Antibody substitutions at the surface of YtxJ

The target is the bacillithiol system redox-active protein YtxJ from Flavobacteriaceae: MGVFGNMFKKSSGQKKEEVKQNNINWIPLKTVDQIKAVTKRSHNKPVGIFKHSTRCAISKTVIKNFDQGFPKELNEKIDIFYIDLLNYRDVSNEVGYEYQVLHQSPQFLLINKGEAVLHASHYDITQIDLEKILK

The starting binder is an antibody Fv: VH: EVQLVQSGAEVKKPGASVKVSCKASGYTFTKYNIHWVRQAPGQGLEWIGYIRPFSEETTYARKFQGRVTMTADTSTSTVYMELSSLRSEDTAVYYCARIHLSYRNAFAYWGQGTLVTVSS VL: DVQVTQSPSSLSASVGDRVTITCRSSQSARNLFGTNLLSWYLHKPGKAPQLLIYEASKRVSGVPDRFSGSGSGTDFTLTISSLQPEDFATYYCQQNKPGSYTFGQGTKVEIK

Binder residues carry H: for the heavy chain or L: for the light chain, and target residues have no prefix. Numbering is sequential along each chain. All structures and outcomes here are computational predictions, not measurements.

The heavy chain's binding loops, or CDRs, meet helical stretches around K36 and Y97 and a loop carrying Q100. The light chain lies along the strand from E115 to A120 and reaches I133. Each round starts from the best design so far.

1. H:K31 in CDR-H1 forms a salt bridge with E94 and rests against Y97, while H:R104 in CDR-H3 hydrogen-bonds to H119. Does H:K31Y with H:R104L at least match the starting design? Yes, predicted binding is about equal, and the start stays in place. The tyrosine keeps the Y97 contact and a backbone hydrogen bond to Q100. The E94 bridge, the H119 bond and H:Y32's contact with Y97 disappear, suggesting that none is essential here.

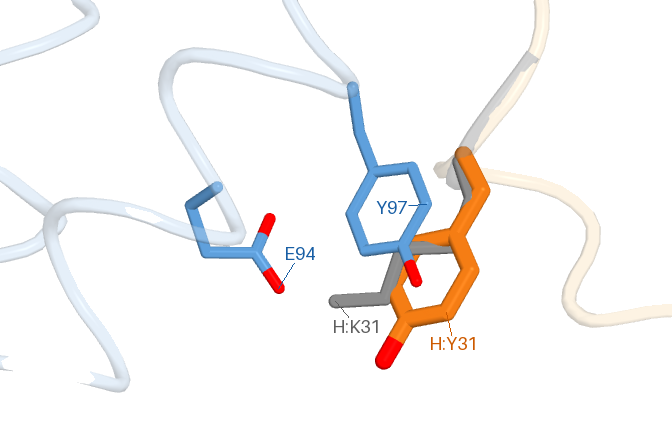
H:K31Y beside E94 and Y97, with the old side chain gray, the new one orange and target residues blue. Only one of the repeated predictions is pictured each time, with dashes for its possible hydrogen bonds; only those that persist from model to model count as bonds in the text.

2. H:R52 in CDR-H2 touches G114 and hydrogen-bonds to the backbones of E98 and G114, while H:K31 pairs with E94. Is H:K31R with H:R52K a gain in affinity? Yes, predicted affinity improves greatly, and both substitutions carry forward. Both residues keep their predecessors' contacts, and H:K52 also reaches T39. Elsewhere, H:S55 settles against K36 and L:Y101 against E115. The slimmer lysine may let the loop sit closer, but this round cannot divide the credit.

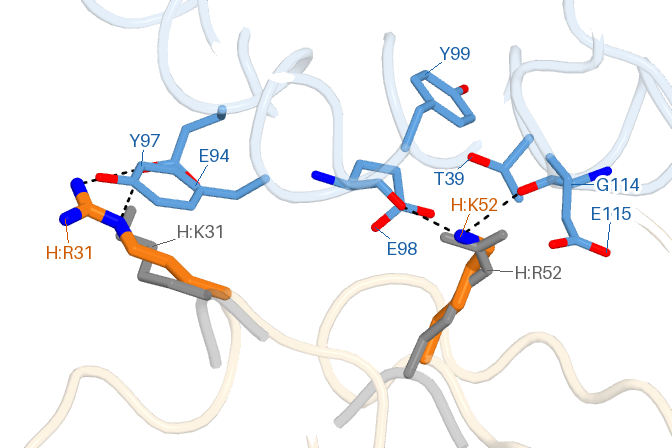
H:R52K and H:K31R among T39, E94, Y97, E98 and G114.

3. H:Y50 in CDR-H2 lies against E115. Would H:Y50K make a stronger or weaker binder? Neither, by prediction, so the tyrosine stays. The lysine forms a salt bridge with E115 and other contacts shift, with H:K52 leaving T39 and H:S55 leaving K36. The new charge pair may only repay the cost of shedding its surrounding water.

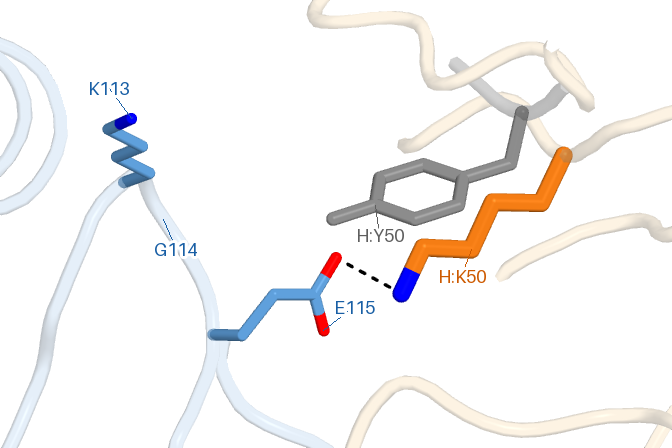
H:Y50K beside K113, G114 and E115.

4. H:T59 in CDR-H2 only grazes K113. Does H:T59Q tend to improve or spoil binding? The prediction suggests neither, and the substitution is dropped. Glutamine brushes K113 and E115, probably too lightly to matter.

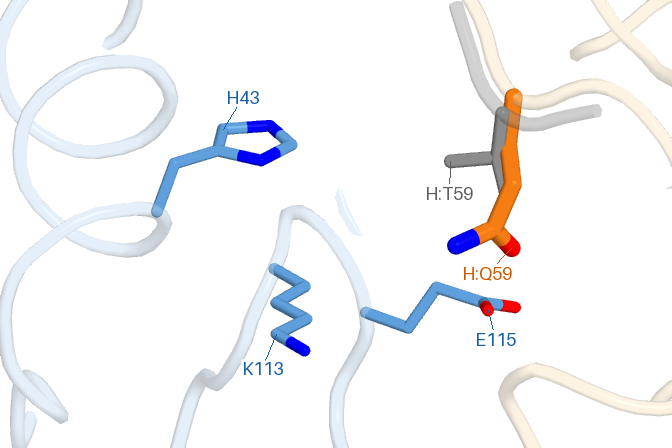
H:T59Q with H43, K113 and E115.

5. H:Y32 in CDR-H1 leans on Y97, and H:K52 touches T39 while bonding to the E98 and G114 backbones. Does H:Y32I with H:K52Q hold level with the best design so far? No, predicted binding falls far short, and neither is kept. The variant cannot be placed reliably on the target, so there are no new contacts to interpret. Losing the ring, the lysine's charged tip or both could be responsible.

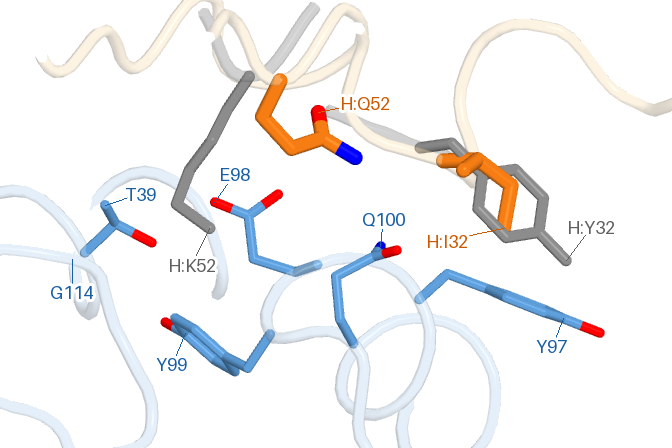
H:K52Q and H:Y32I with T39, Y97, E98, Q100 and G114.

6. H:F54 in CDR-H2 covers V32 and K36, and L:G99 in CDR-L3 makes a backbone hydrogen bond to E115. Does H:F54E with L:G99K raise affinity? No, computed affinity is about unchanged, and the pair is set aside. The glutamate gives up V32 but forms a salt bridge with K36, while the lysine keeps the backbone bond and lies along E115. Nearby, H:K52 gains a bridge to E98, and H:S55 lets go of K36 and E98. The gains and losses plausibly cancel.

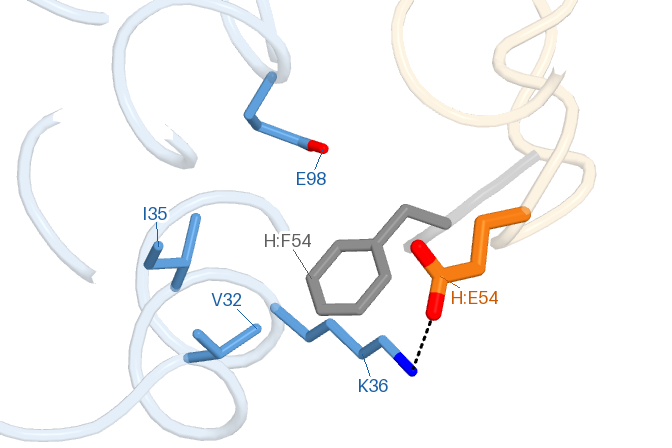
H:F54E beside V32, I35, K36 and E98.

7. H:R31 bridges to E94, touches Y97 and makes a backbone hydrogen bond to Q100. Would H:R31H strengthen or weaken the binder? Neither, as modelled binding is comparable, so arginine stays. Histidine loses the salt bridge and keeps the rest. As with tyrosine in round 1, pairing with E94 looks optional.

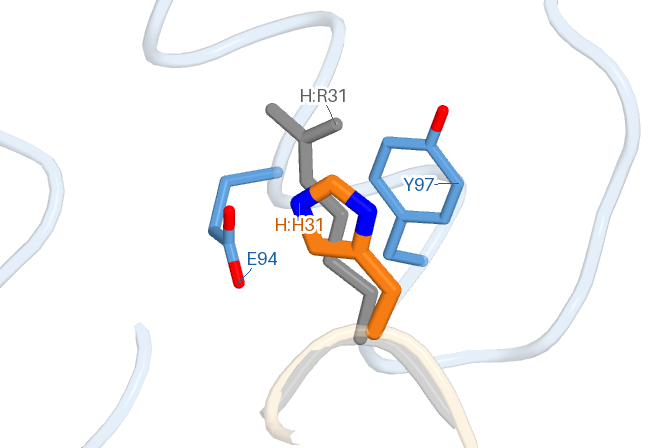
H:R31H beside E94 and Y97.

8. H:E57 in CDR-H2 now rests against T39. Does H:E57F help or harm binding? It is predicted to help, and this becomes the best design so far. Phenylalanine spreads across T39, K40 and H43. A flat, nonpolar ring probably suits the threonine methyl, the lysine's carbon chain and the histidine ring better than a carboxylate does.

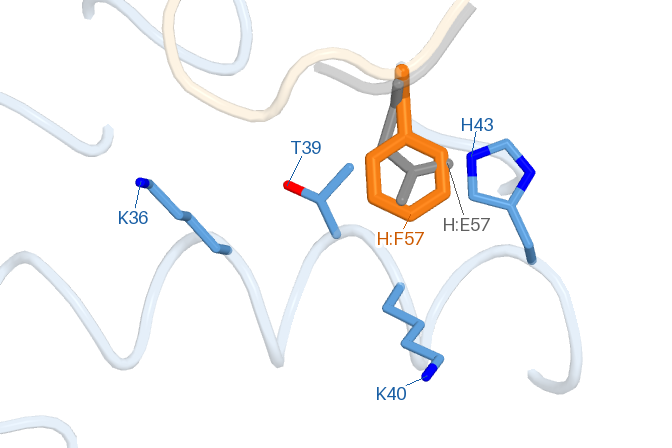
H:E57F with K36, T39, K40 and H43.

9. With H:F57 lying across T39, K40 and H43, does H:F57Q do at least as well? No, it falls short in predicted binding, and phenylalanine stays. Glutamine touches the same residues, and H:N105 even gains a hydrogen bond to the Q100 backbone. The contacts alone do not explain the drop, but with glutamate and glutamine both trailing, this patch seems to prefer an aromatic or nonpolar partner.

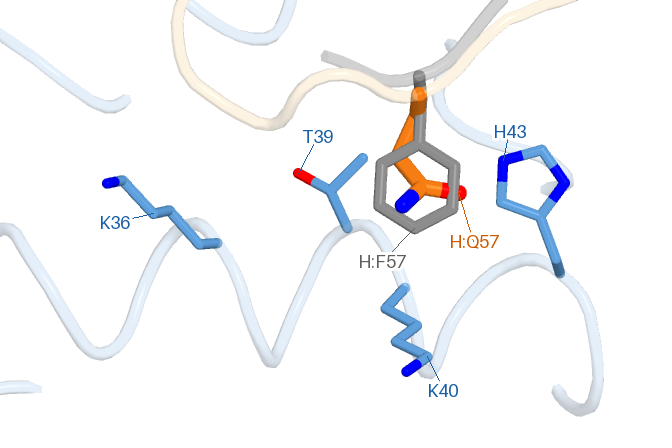
H:F57Q with K36, T39, K40 and H43.

10. H:Y32 sits against Y97. Is H:Y32F a gain-of-affinity substitution? No, expected affinity is essentially the same, and tyrosine remains. Phenylalanine keeps the Y97 contact, which suggests that the hydroxyl adds little.

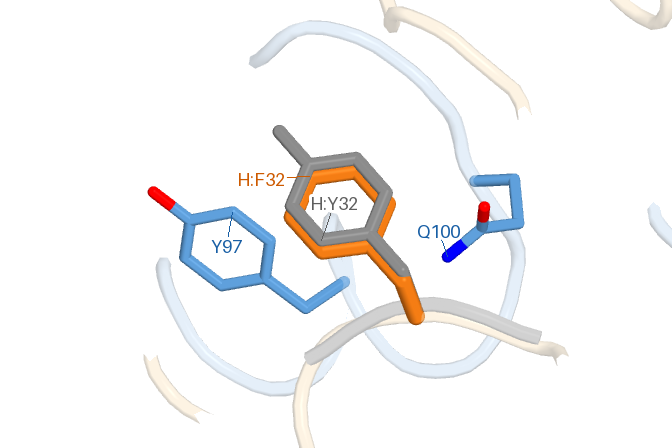
H:Y32F beside Y97 and Q100.

11. L:L32 in CDR-L1 nestles against L118 and I133. Would L:L32Y give a stronger or weaker binder? Stronger, by prediction, and it carries forward. Tyrosine keeps those contacts, adds I128 and hydrogen-bonds to the backbones of Q127 and D129. It appears to fit because its ring covers hydrophobic side chains while its hydroxyl can reach the polar backbone beside them.

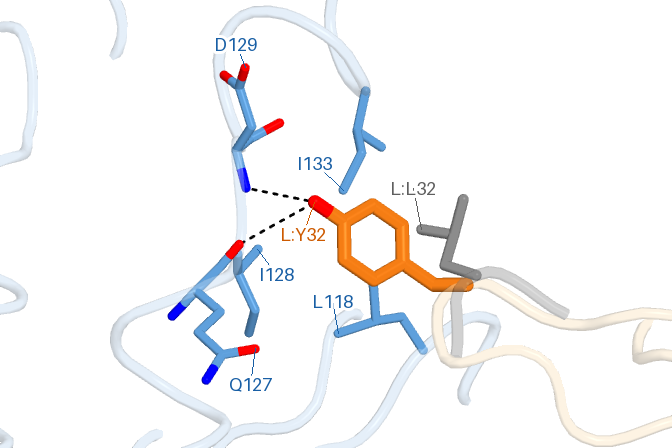
L:L32Y among L118, Q127, I128, D129 and I133.

12. H:L101 in CDR-H3 fits against Y97, Q100 and L102, and L:Y32 holds the patch around I128. Does H:L101W with L:Y32L improve or spoil binding? It is predicted to spoil it badly, and both are dropped. Tryptophan adds contacts with G96 and V101, while leucine loses I128 and the backbone bonds. Undoing round 11 probably explains some of the fall. The bulky tryptophan may also shift the binder, since L:F33 leaves D124 and L:P98 leaves A116, but its own effect is not isolated.

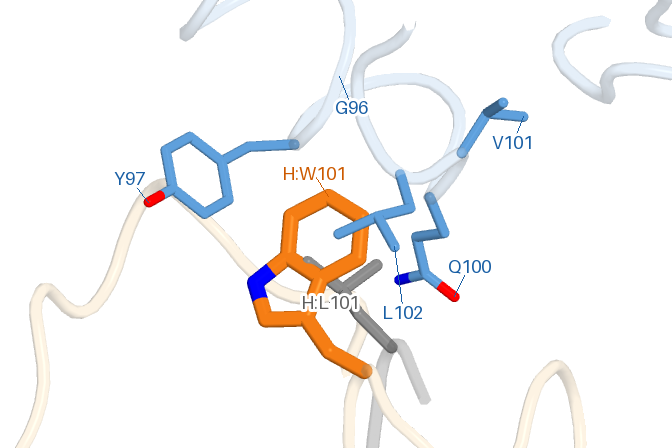
H:L101W with G96, Y97, Q100, V101 and L102.

13. H:N33 in CDR-H1 touches Q100, while H:S55 in CDR-H2 meets K36 and T39 and hydrogen-bonds to E98. Can H:N33W with H:S55R match the best design so far? No, modelled binding is weaker, and neither is kept. Tryptophan bonds to the E98 backbone and touches Y99, Q100 and E115, and arginine forms salt bridges with E94 and E98. However, H:K52 no longer rests against T39 and G114, and H:R31 loses its E94 bridge. Together, the larger side chains may crowd their neighbors.

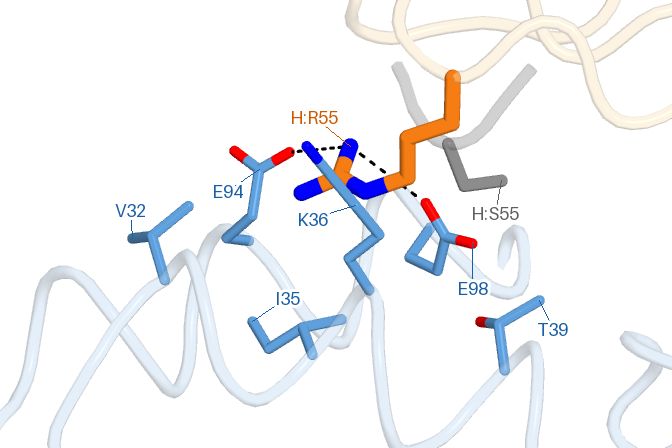
H:S55R with K36, T39, E94 and E98.

14. H:S55 still meets K36, T39 and E98. Does H:S55W on its own increase affinity? No, predicted affinity is about level, so serine stays. Tryptophan lies against V32, I35, K36 and E98, but H:K52 loses T39, H:F54 loses K36 and H:F57 loses H43. Bulk seems tolerated here, though it largely trades old contacts for new ones.

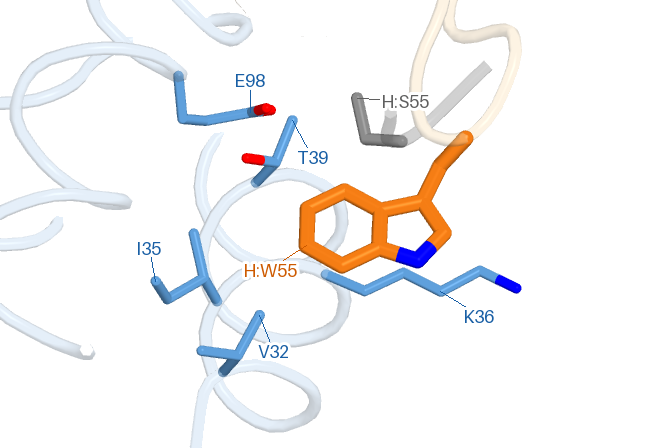
H:S55W among V32, I35, K36, T39 and E98.

The best design overall comes from round 11 and carries H:K31R, H:R52K, H:E57F and L:L32Y. Its interface is modelled with confidence, and it is predicted to bind far better than the start.

Its sequence is: VH: EVQLVQSGAEVKKPGASVKVSCKASGYTFTRYNIHWVRQAPGQGLEWIGYIKPFSEFTTYARKFQGRVTMTADTSTSTVYMELSSLRSEDTAVYYCARIHLSYRNAFAYWGQGTLVTVSS VL: DVQVTQSPSSLSASVGDRVTITCRSSQSARNYFGTNLLSWYLHKPGKAPQLLIYEASKRVSGVPDRFSGSGSGTDFTLTISSLQPEDFATYYCQQNKPGSYTFGQGTKVEIK

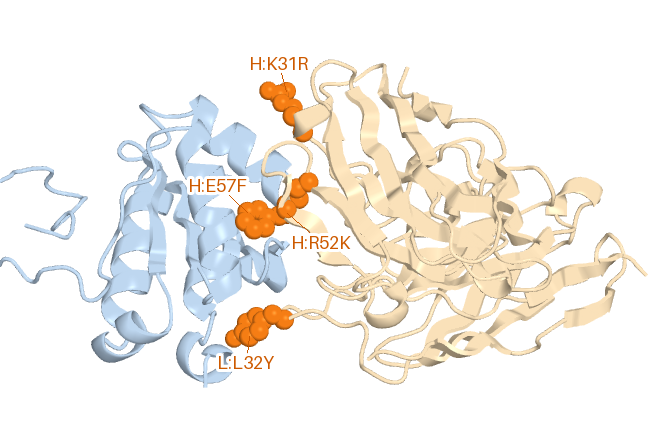
The whole final complex, with the target pale blue, the binder pale orange and side chains that differ from the start as orange spheres.

What does YtxJ want from a binder? The predictions favor phenylalanine at H:57, against T39, K40 and H43, and tyrosine at L:32, where it combines hydrophobic contact around L118 with hydrogen bonds to the target backbone. They also favor H:K52, bonded to the E98 and G114 backbones, together with H:R31, although histidine serves about as well at H:31. At H:32, either tyrosine or phenylalanine suits Y97.

The predictions argue against glutamate or glutamine at H:57 and leucine at L:32. They also disfavor H:Y32I with H:K52Q, H:L101W with L:Y32L, and H:N33W with H:S55R, each judged as a pair. Extra salt bridges and extra bulk bring no predicted gain in the variants where neighbors lose their grip, so judge a substitution by what happens to the whole loop.